The starting design is a 120-residue nanobody (VHH) directed at a nucleotidyltransferase domain-containing protein from an Acidobacteriota bacterium, possibly a single domain of that protein. All structures and binding outcomes described here are computed, not measured. Residues are numbered sequentially along each chain, not by an antibody scheme.

Target sequence: MKKNAKEIQSLCRQIVENFNPQKIILFGSHAYGKPNEDSDVDLLVIMPFEGDNAYKGVEILLSLKTKIPLDLLVRTSEQVGARIEMEDFFMREIMEQGKVLYESDNARMG

Starting nanobody sequence: QVQLQESGGGLVQPGGSLRLSCAASGSISSINLMGWYRQTPGNQRELVATIFTDGKALYADSLKGRFTISRENAENTVYLQMNSLKPEDTAIYYCKYLGFERGGGPDSYWGQGTQVTVSS

Backbone model:
Amino acid sequence: MKKNAKEIQSLCRQIVENFNPQKIILFGSHAYGKPNEDSDVDLLVIMPFEGDNAYKGVEILLSLKTKIPLDLLVRTSEQVGARIEMEDFFMREIMEQGKVLYESDNARMG
Amino acid sequence: QVQLQESGGGLVQPGGSLRLSCAASGSISSINLMGWYRQTPGNQRELVATIFTDGKALYADSLKGRFTISRENAENTVYLQMNSLKPEDTAIYYCKYLGFERGGGPDSYWGQGTQVTVSS
């Protein structure tokens, strides 16, 4: 396990228990870079929801008990798919190089 | 891009108070979180407090009651009122900005930090 591994596992568990996501992916320096003591943890949460991505992201963030710096993106699977079709480099990098921390049985085959 | 400027740090006696300020400038999203983390040498940055654009705040459990975060949205500025300061509050305090739905990449930024020293 890499830097912050226990806290990352705790964050993943909290999100799974409270929001029942389809997938959680670790990206950024903790996934494919060299994290240091000041590096943010970067998570992408893929789940169904309606409304503004930002309000859903805040809802999740405010529910978490954590001390470490966390950047959280929340997207529906349709939003991720649309970005991949547009060849969005940022989303493609996450999906190709990110570390899948959680995937529900229902989401595995897409 | 977002730039963050902290101010208000300094030297204070135990039991004293300080008020930190962090002003954000640049391309500020209408929905964001701003807040404070602190760091001592050899340790990772730890949450102190963070506040959402609508005023909802989250505090580290050990600091609740002594520190209060507030924000002034018209100037994109957040404040941390620190009361009843103790030597263990000595740290570099960093402002953090997290914006939502700003486009492609991550939308988080850190300030340069301001030193708070609590000693007799």

The nanobody uses both its loops and its framework. Its I31 and L33 (CDR1), F52 and K56 (CDR2) and F100 (CDR3) cover a largely nonpolar helical face of the target, formed by A54, Y55, V58, L61 and L62. Binder K96 forms salt bridges with target D40 and D71, supported by hydrogen bonds from binder S108 and W110, while binder P106 rests against target F27 and F90. In the framework, R45 pairs with target D38, Y37 lies against target P69, and L47 makes a backbone hydrogen bond with target K67.

Each mutant is built from, and compared with, the working design, meaning the highest-ranked sequence up to that point.

## Mutant 1: positions 33 and 98

Changing L to K at position 33 (CDR1) and L to M at position 98 (CDR3) gives a mutant that ranks lower. Binder L33 sits against target L61, whereas the lysine only grazes target V58. M98 keeps the contact with target D71, but the hydrogen bond from binder K96 to the backbone of target L70 disappears. Placing a charge beside the nonpolar helix is a plausible cost, although the mutations are not separated. The starting sequence remains the working design.

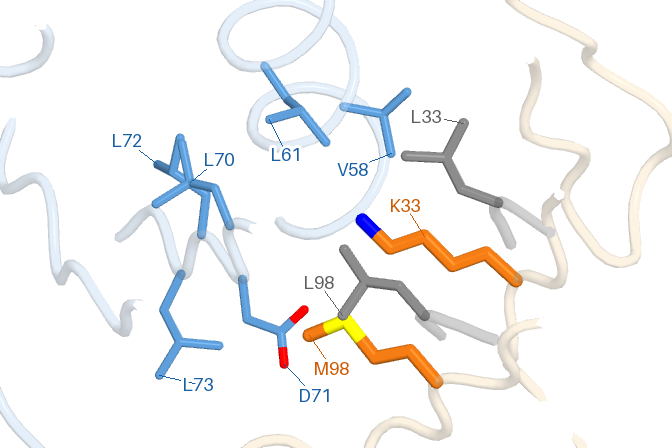
L to K at 33 and L to M at 98 near target V58, L61 and D71, with old side chains in gray, new ones in orange and target residues in blue. In every panel, a dashed line is a polar contact in that particular model; a bond that most other predictions lack is treated as absent in the text.

## Mutant 2: positions 52, 57 and 100

F to L at position 52 and A to T at position 57, both in CDR2, together with F to R at position 100 in CDR3, are predicted to be highly damaging. The mutant cannot be placed reliably on the target, so its contacts are unknown. Beforehand, binder A57 makes no consistent contact, F52 touches target Y55 and V58, and F100 covers target A54, G57, V58 and L61. Removing both rings from this helix may explain the result. None of the mutations is kept.

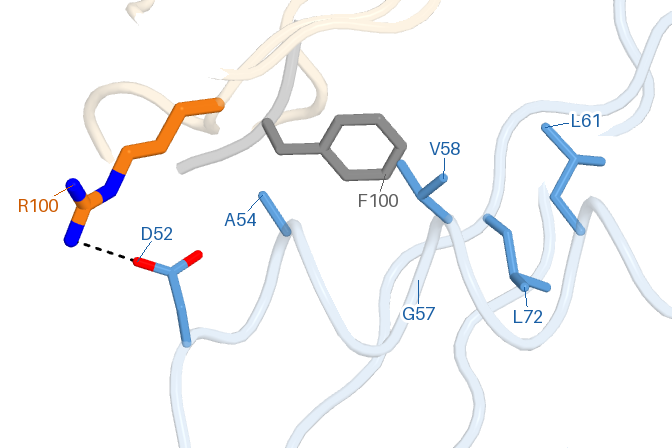
F to R at position 100, with target D52, A54, G57, V58 and L61.

## Mutant 3: position 58

With L to K at position 58 in CDR2, predicted affinity is higher. The leucine only brushes target L64, in the loop following the helix, while the lysine donates a hydrogen bond to that residue's backbone. Carbonyl groups near the end of a helix often lack partners, which would suit a long, positively charged side chain. This mutant becomes the working design.

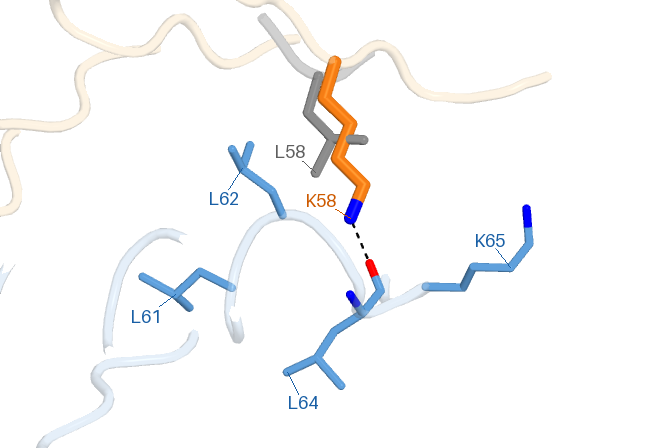
L to K at position 58, with target L61, L62, L64 and K65.

## Mutant 4: positions 104 and 106

The CDR3 pair G to K at position 104 and P to V at position 106 ranks much lower, and no dependable binding orientation emerges. In the working design, G104 lies lightly against target D88 and F90, and P106 fits against target F27, D71 and F90. Glycine permits unusual backbone angles and proline restricts them, so either replacement could reshape the loop. Both are discarded.

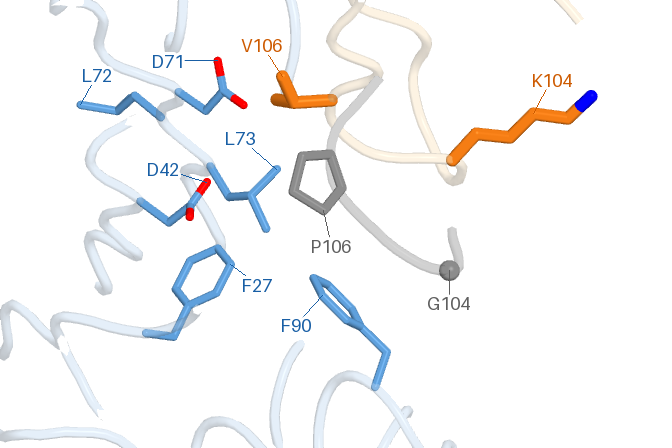
G to K at 104 and P to V at 106, overlaid on the earlier design's pose, with target F27, D71, L73 and F90.

## Mutant 5: position 100

On its own, F to N at position 100 is computed to be strongly unfavorable. The phenylalanine spans target A54, G57, V58 and L61, but the asparagine reaches only A54. A small polar amide apparently cannot stand in for a broad ring on this nonpolar surface. F100 stays in the working design.

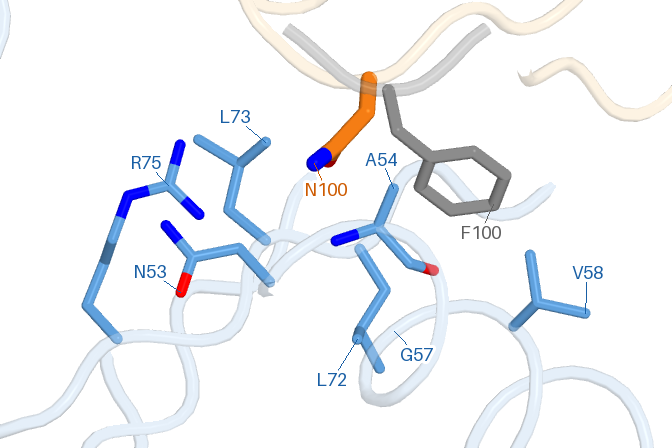
F to N at position 100, with target A54, G57, V58 and L72.

## Mutant 6: positions 31 and 96

A mutant carrying I to L at position 31 (CDR1) and K to N at position 96 (CDR3) is expected to be a much weaker binder. Its placement is too uncertain to assign contacts. Binder I31 originally touches target A54 and Y55, and K96 engages target D40, D71 and the L70 backbone. Asparagine is too short and lacks the charge to reproduce those salt bridges, making it the likelier cause, though neither mutation is tested alone. The working design is unchanged.

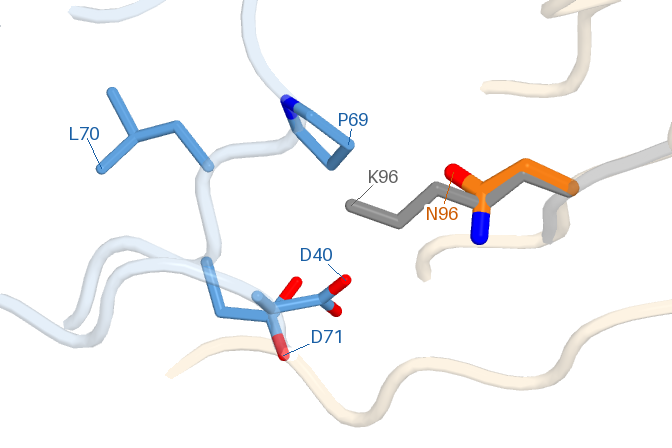
K to N at position 96, superimposed on the earlier design's pose, with target D40, P69, L70 and D71.

## Mutant 7: positions 103 and 105

G to Y at position 103 and G to P at position 105, both in CDR3, are together predicted to be advantageous. The glycines make only glancing contact with the target. In their place, Y103 lies against target R83 and P105 against target F90. The binder's backbone also gains hydrogen bonds, from E101 to target R75 and from R102 to target N53 and R75. The rings add contact surface and may settle a flexible loop into a useful shape. Both mutations are carried forward.

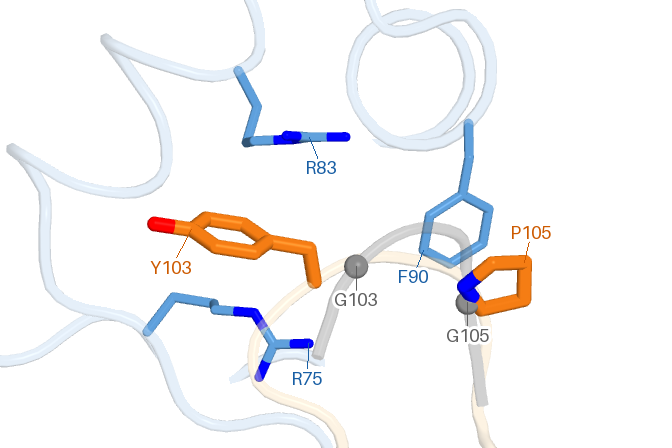
G to Y at 103 and G to P at 105, with target R75, R83 and F90.

## Mutant 8: positions 58, 100 and 105

Predicted affinity is far lower with K to L at position 58, F to R at position 100 and P to G at position 105. The first and last are reversions, which give up hydrogen bonds to the backbone of target L61 and L64 and close contact with target F90. Binder R100 forms a salt bridge with target D52 but no longer covers the nonpolar helix, and binder E101 gains a salt bridge with target R75 while losing its backbone bond. The new charge pairs evidently do not offset the combined losses, and the mutant is set aside.

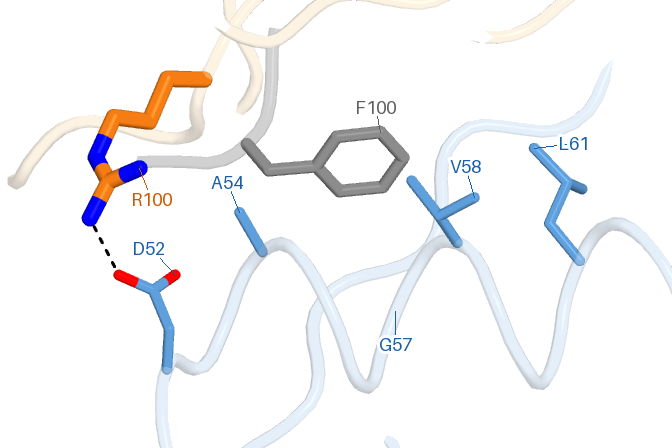
F to R at position 100, with target D52, A54, V58 and L61.

## Mutant 9: position 52

F to E at position 52 is predicted to be tolerated, leaving the ranking about the same. The phenylalanine touches target V58, and the glutamate touches both V58 and L62, presumably through its methylene groups. A hydrogen bond between binder Q44 and target E37 is lost. An aromatic ring thus seems dispensable here, but with no clear gain the working design retains F52.

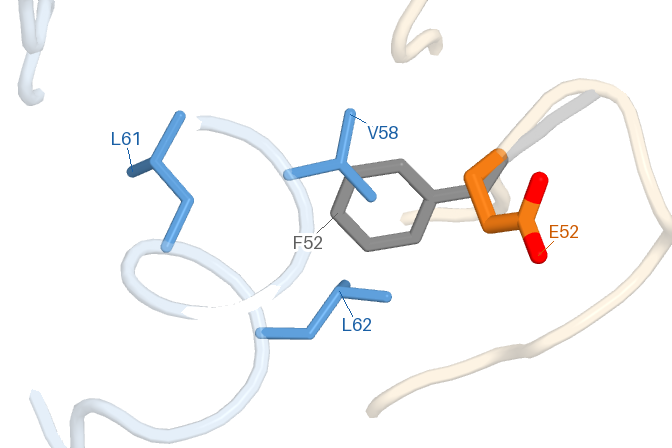
F to E at position 52, with target V58, L61 and L62.

## Mutant 10: positions 53, 58 and 103

The combination of T to S at position 53 (CDR2), K to F at position 58 and Y to G at position 103 ranks far lower. Neither residue at binder position 53 makes a lasting contact. F58 trades the lysine's backbone hydrogen bonds for nonpolar contact with target Y55, V58 and L62, and G103 gives up target R83. The nanobody shifts, pulling its I31 away from target A54 and Y55 and its Y37 away from target P69. The phenylalanine's new contacts may come at the expense of the overall fit. These mutations are dropped.

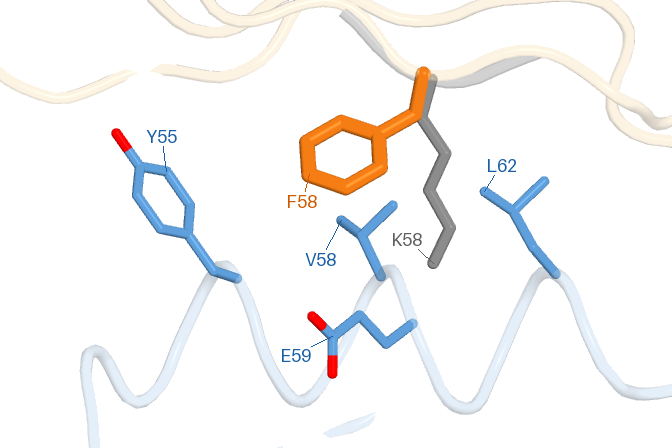
K to F at position 58, with the old binder overlaid on the new pose and target Y55, V58, E59 and L62 shown.

## Mutant 11: positions 98, 100 and 101

L to M at position 98, F to Y at position 100 and E to S at position 101 yield what is expected to be a stronger binder. M98 contacts target D71 more firmly than the leucine does in the working design, and binder L33 regains target L61. Y100 keeps a ring on target A54 and V58, though with less coverage, and S101 lacks the glutamate's backbone hydrogen bond to target R75. Binder K58 and S108 also lose their bonds to target L61 and D40, respectively, so the contacts do not readily explain the gain. All three mutations enter the working design. The presence of M98 here suggests that K33 is the liability in mutant 1.

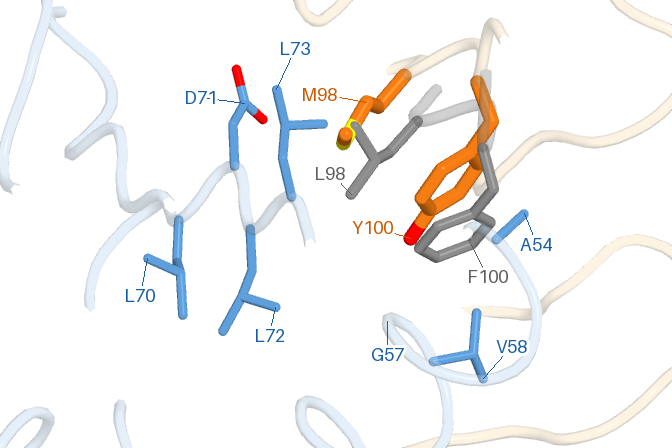
L to M at 98 and F to Y at 100, with target A54, V58, D71 and L72.

## Mutant 12: positions 52, 100 and 106

F to Y at position 52, Y to W at position 100 and P to G at position 106 are jointly computed to be very unfavorable. Y52 keeps target V58 but loses Y55. W100 extends to target L61 and hydrogen bonds to the backbone of target L72. G106, however, retains only a faint contact with L73 from the proline's seat among target F27, D71, L73 and F90. The pose shifts, and binder R102 loses its bond to target R75. Loss of the proline is a likely contributor, although the bulkier tryptophan could also displace the loop. The mutant is not adopted.

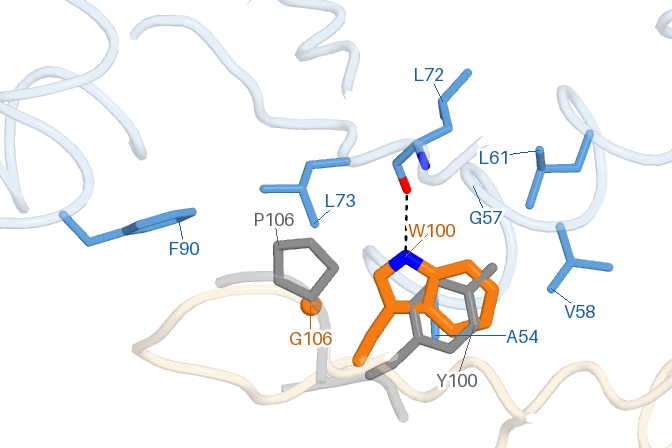
Y to W at 100 and P to G at 106, with target A54, V58, L61, L72, L73 and F90.

## Mutant 13: positions 105 and 108

With P to L at position 105 and S to G at position 108 in CDR3, the nanobody is expected to be a far weaker binder. L105 still reaches target F90, but G108 has no hydroxyl to bond with target D71. Binder P106 loses target F27 and D71, and binder R102 again releases target R75. These changes at unmutated positions suggest a disturbance of the whole loop. Neither mutation is retained.

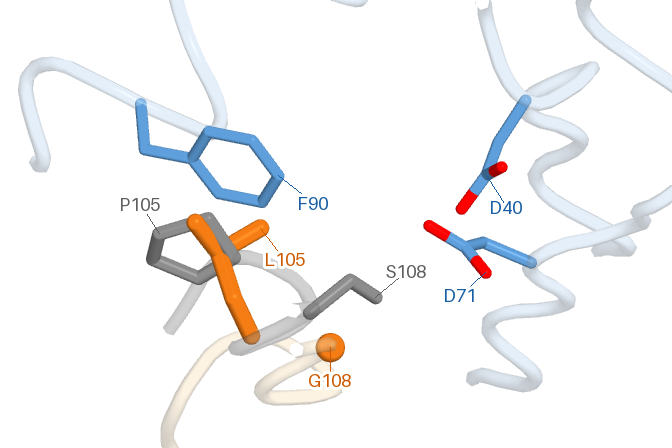
P to L at 105 and S to G at 108, with target D40, D71 and F90.

## Mutant 14: positions 52, 105 and 108

F to L at position 52, P to Y at position 105 and S to V at position 108 give a much lower predicted affinity. Y105 reaches well beyond the proline, touching target L73, D88, F90 and M91 and hydrogen bonding to D88. However, L52 loses target Y55, and V108 cannot make the serine's bond to target D71. Binder R102, Y103 and P106 also part from target R75, R83 and F27, respectively. The large side chain may gain its contacts by unseating its neighbors. The working design stands.

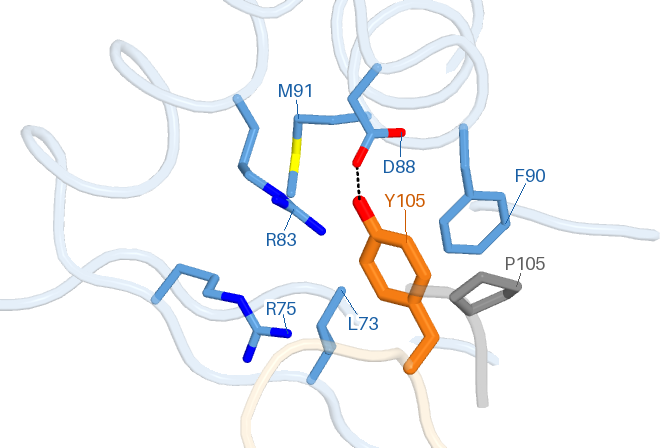
P to Y at position 105, with target L73, D88, F90 and M91.

## Mutant 15: positions 101 and 104

S to T at position 101 plus G to S at position 104 ranks lower. Serine and threonine at 101 both only skim target R75. The clearer difference is at 104, where the glycine's backbone hydrogen bond to target R75 gives way to slight contact with R75 and F90. That bond may need a backbone geometry that glycine adopts most easily. Both mutations are left out.

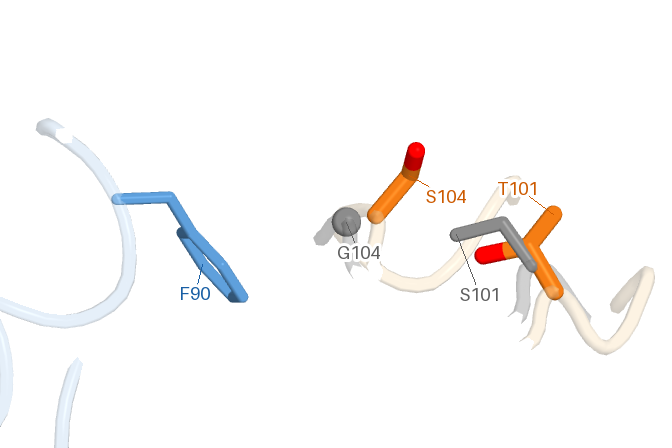
S to T at 101 and G to S at 104, with target F90.

## Mutant 16: position 105

The single mutation P to A at position 105 is computed to be unfavorable. Both residues touch target F90, so the contacts alone do not account for the difference. Proline probably contributes by constraining the backbone, consistent with the lower ranking of the mutants that replace it with glycine, leucine or tyrosine. P105 is kept.

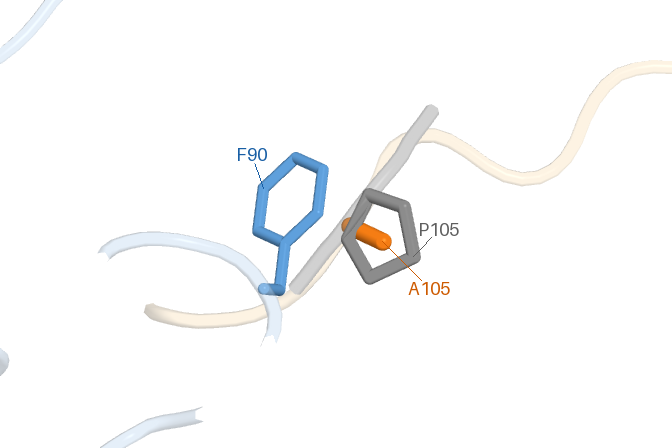
P to A at position 105, with target F90.

## The final design and what the target favors

The best design overall is mutant 11, which ranks far higher than the start and has a confidently predicted interface. It carries K58, M98, Y100, S101, Y103 and P105 in place of the starting residues.

Final nanobody sequence: QVQLQESGGGLVQPGGSLRLSCAASGSISSINLMGWYRQTPGNQRELVATIFTDGKAKYADSLKGRFTISRENAENTVYLQMNSLKPEDTAIYYCKYMGYSRYGPPDSYWGQGTQVTVSS

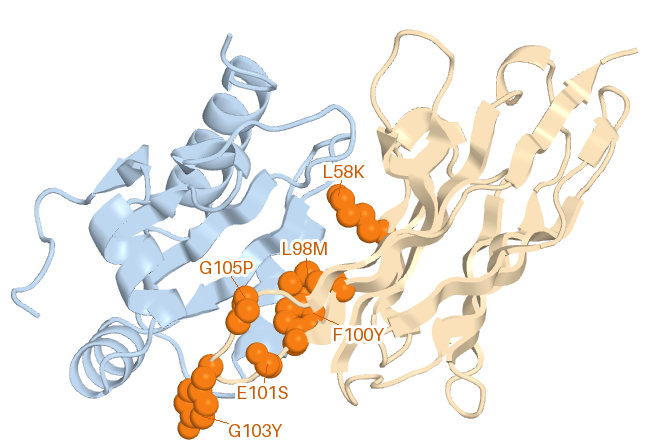
The final complex, with the target in pale blue, the binder in pale orange and side chains that differ from the start as orange spheres.

On the target's nonpolar helix, the predictions favor phenylalanine or tyrosine at binder position 100, over target A54 and V58, with aliphatic residues retained at 31 and 33. Binder position 52 is more permissive, accepting glutamate as well as phenylalanine. Just past the helix, lysine is preferred at binder position 58, where it can bond to the backbone of target L64.

At target D40 and D71, the favored designs keep a positive charge at binder position 96 and a hydroxyl at 108, alongside M98 and W110, although these are not tested individually. They also preserve the framework contacts with target D38, K67 and P69. In CDR3, the predictions favor Y103, G104, P105 and P106, a segment that fits against target R83, R75, F90 and F27.

The changes to avoid are a small polar residue at binder position 100, replacement of P105 and, on evidence from combined mutations only, arginine at 100, lysine at 33 and replacement of K96, G104, P106 or S108. Extra contacts from a bulky side chain are not predicted to help when the surrounding interface loosens.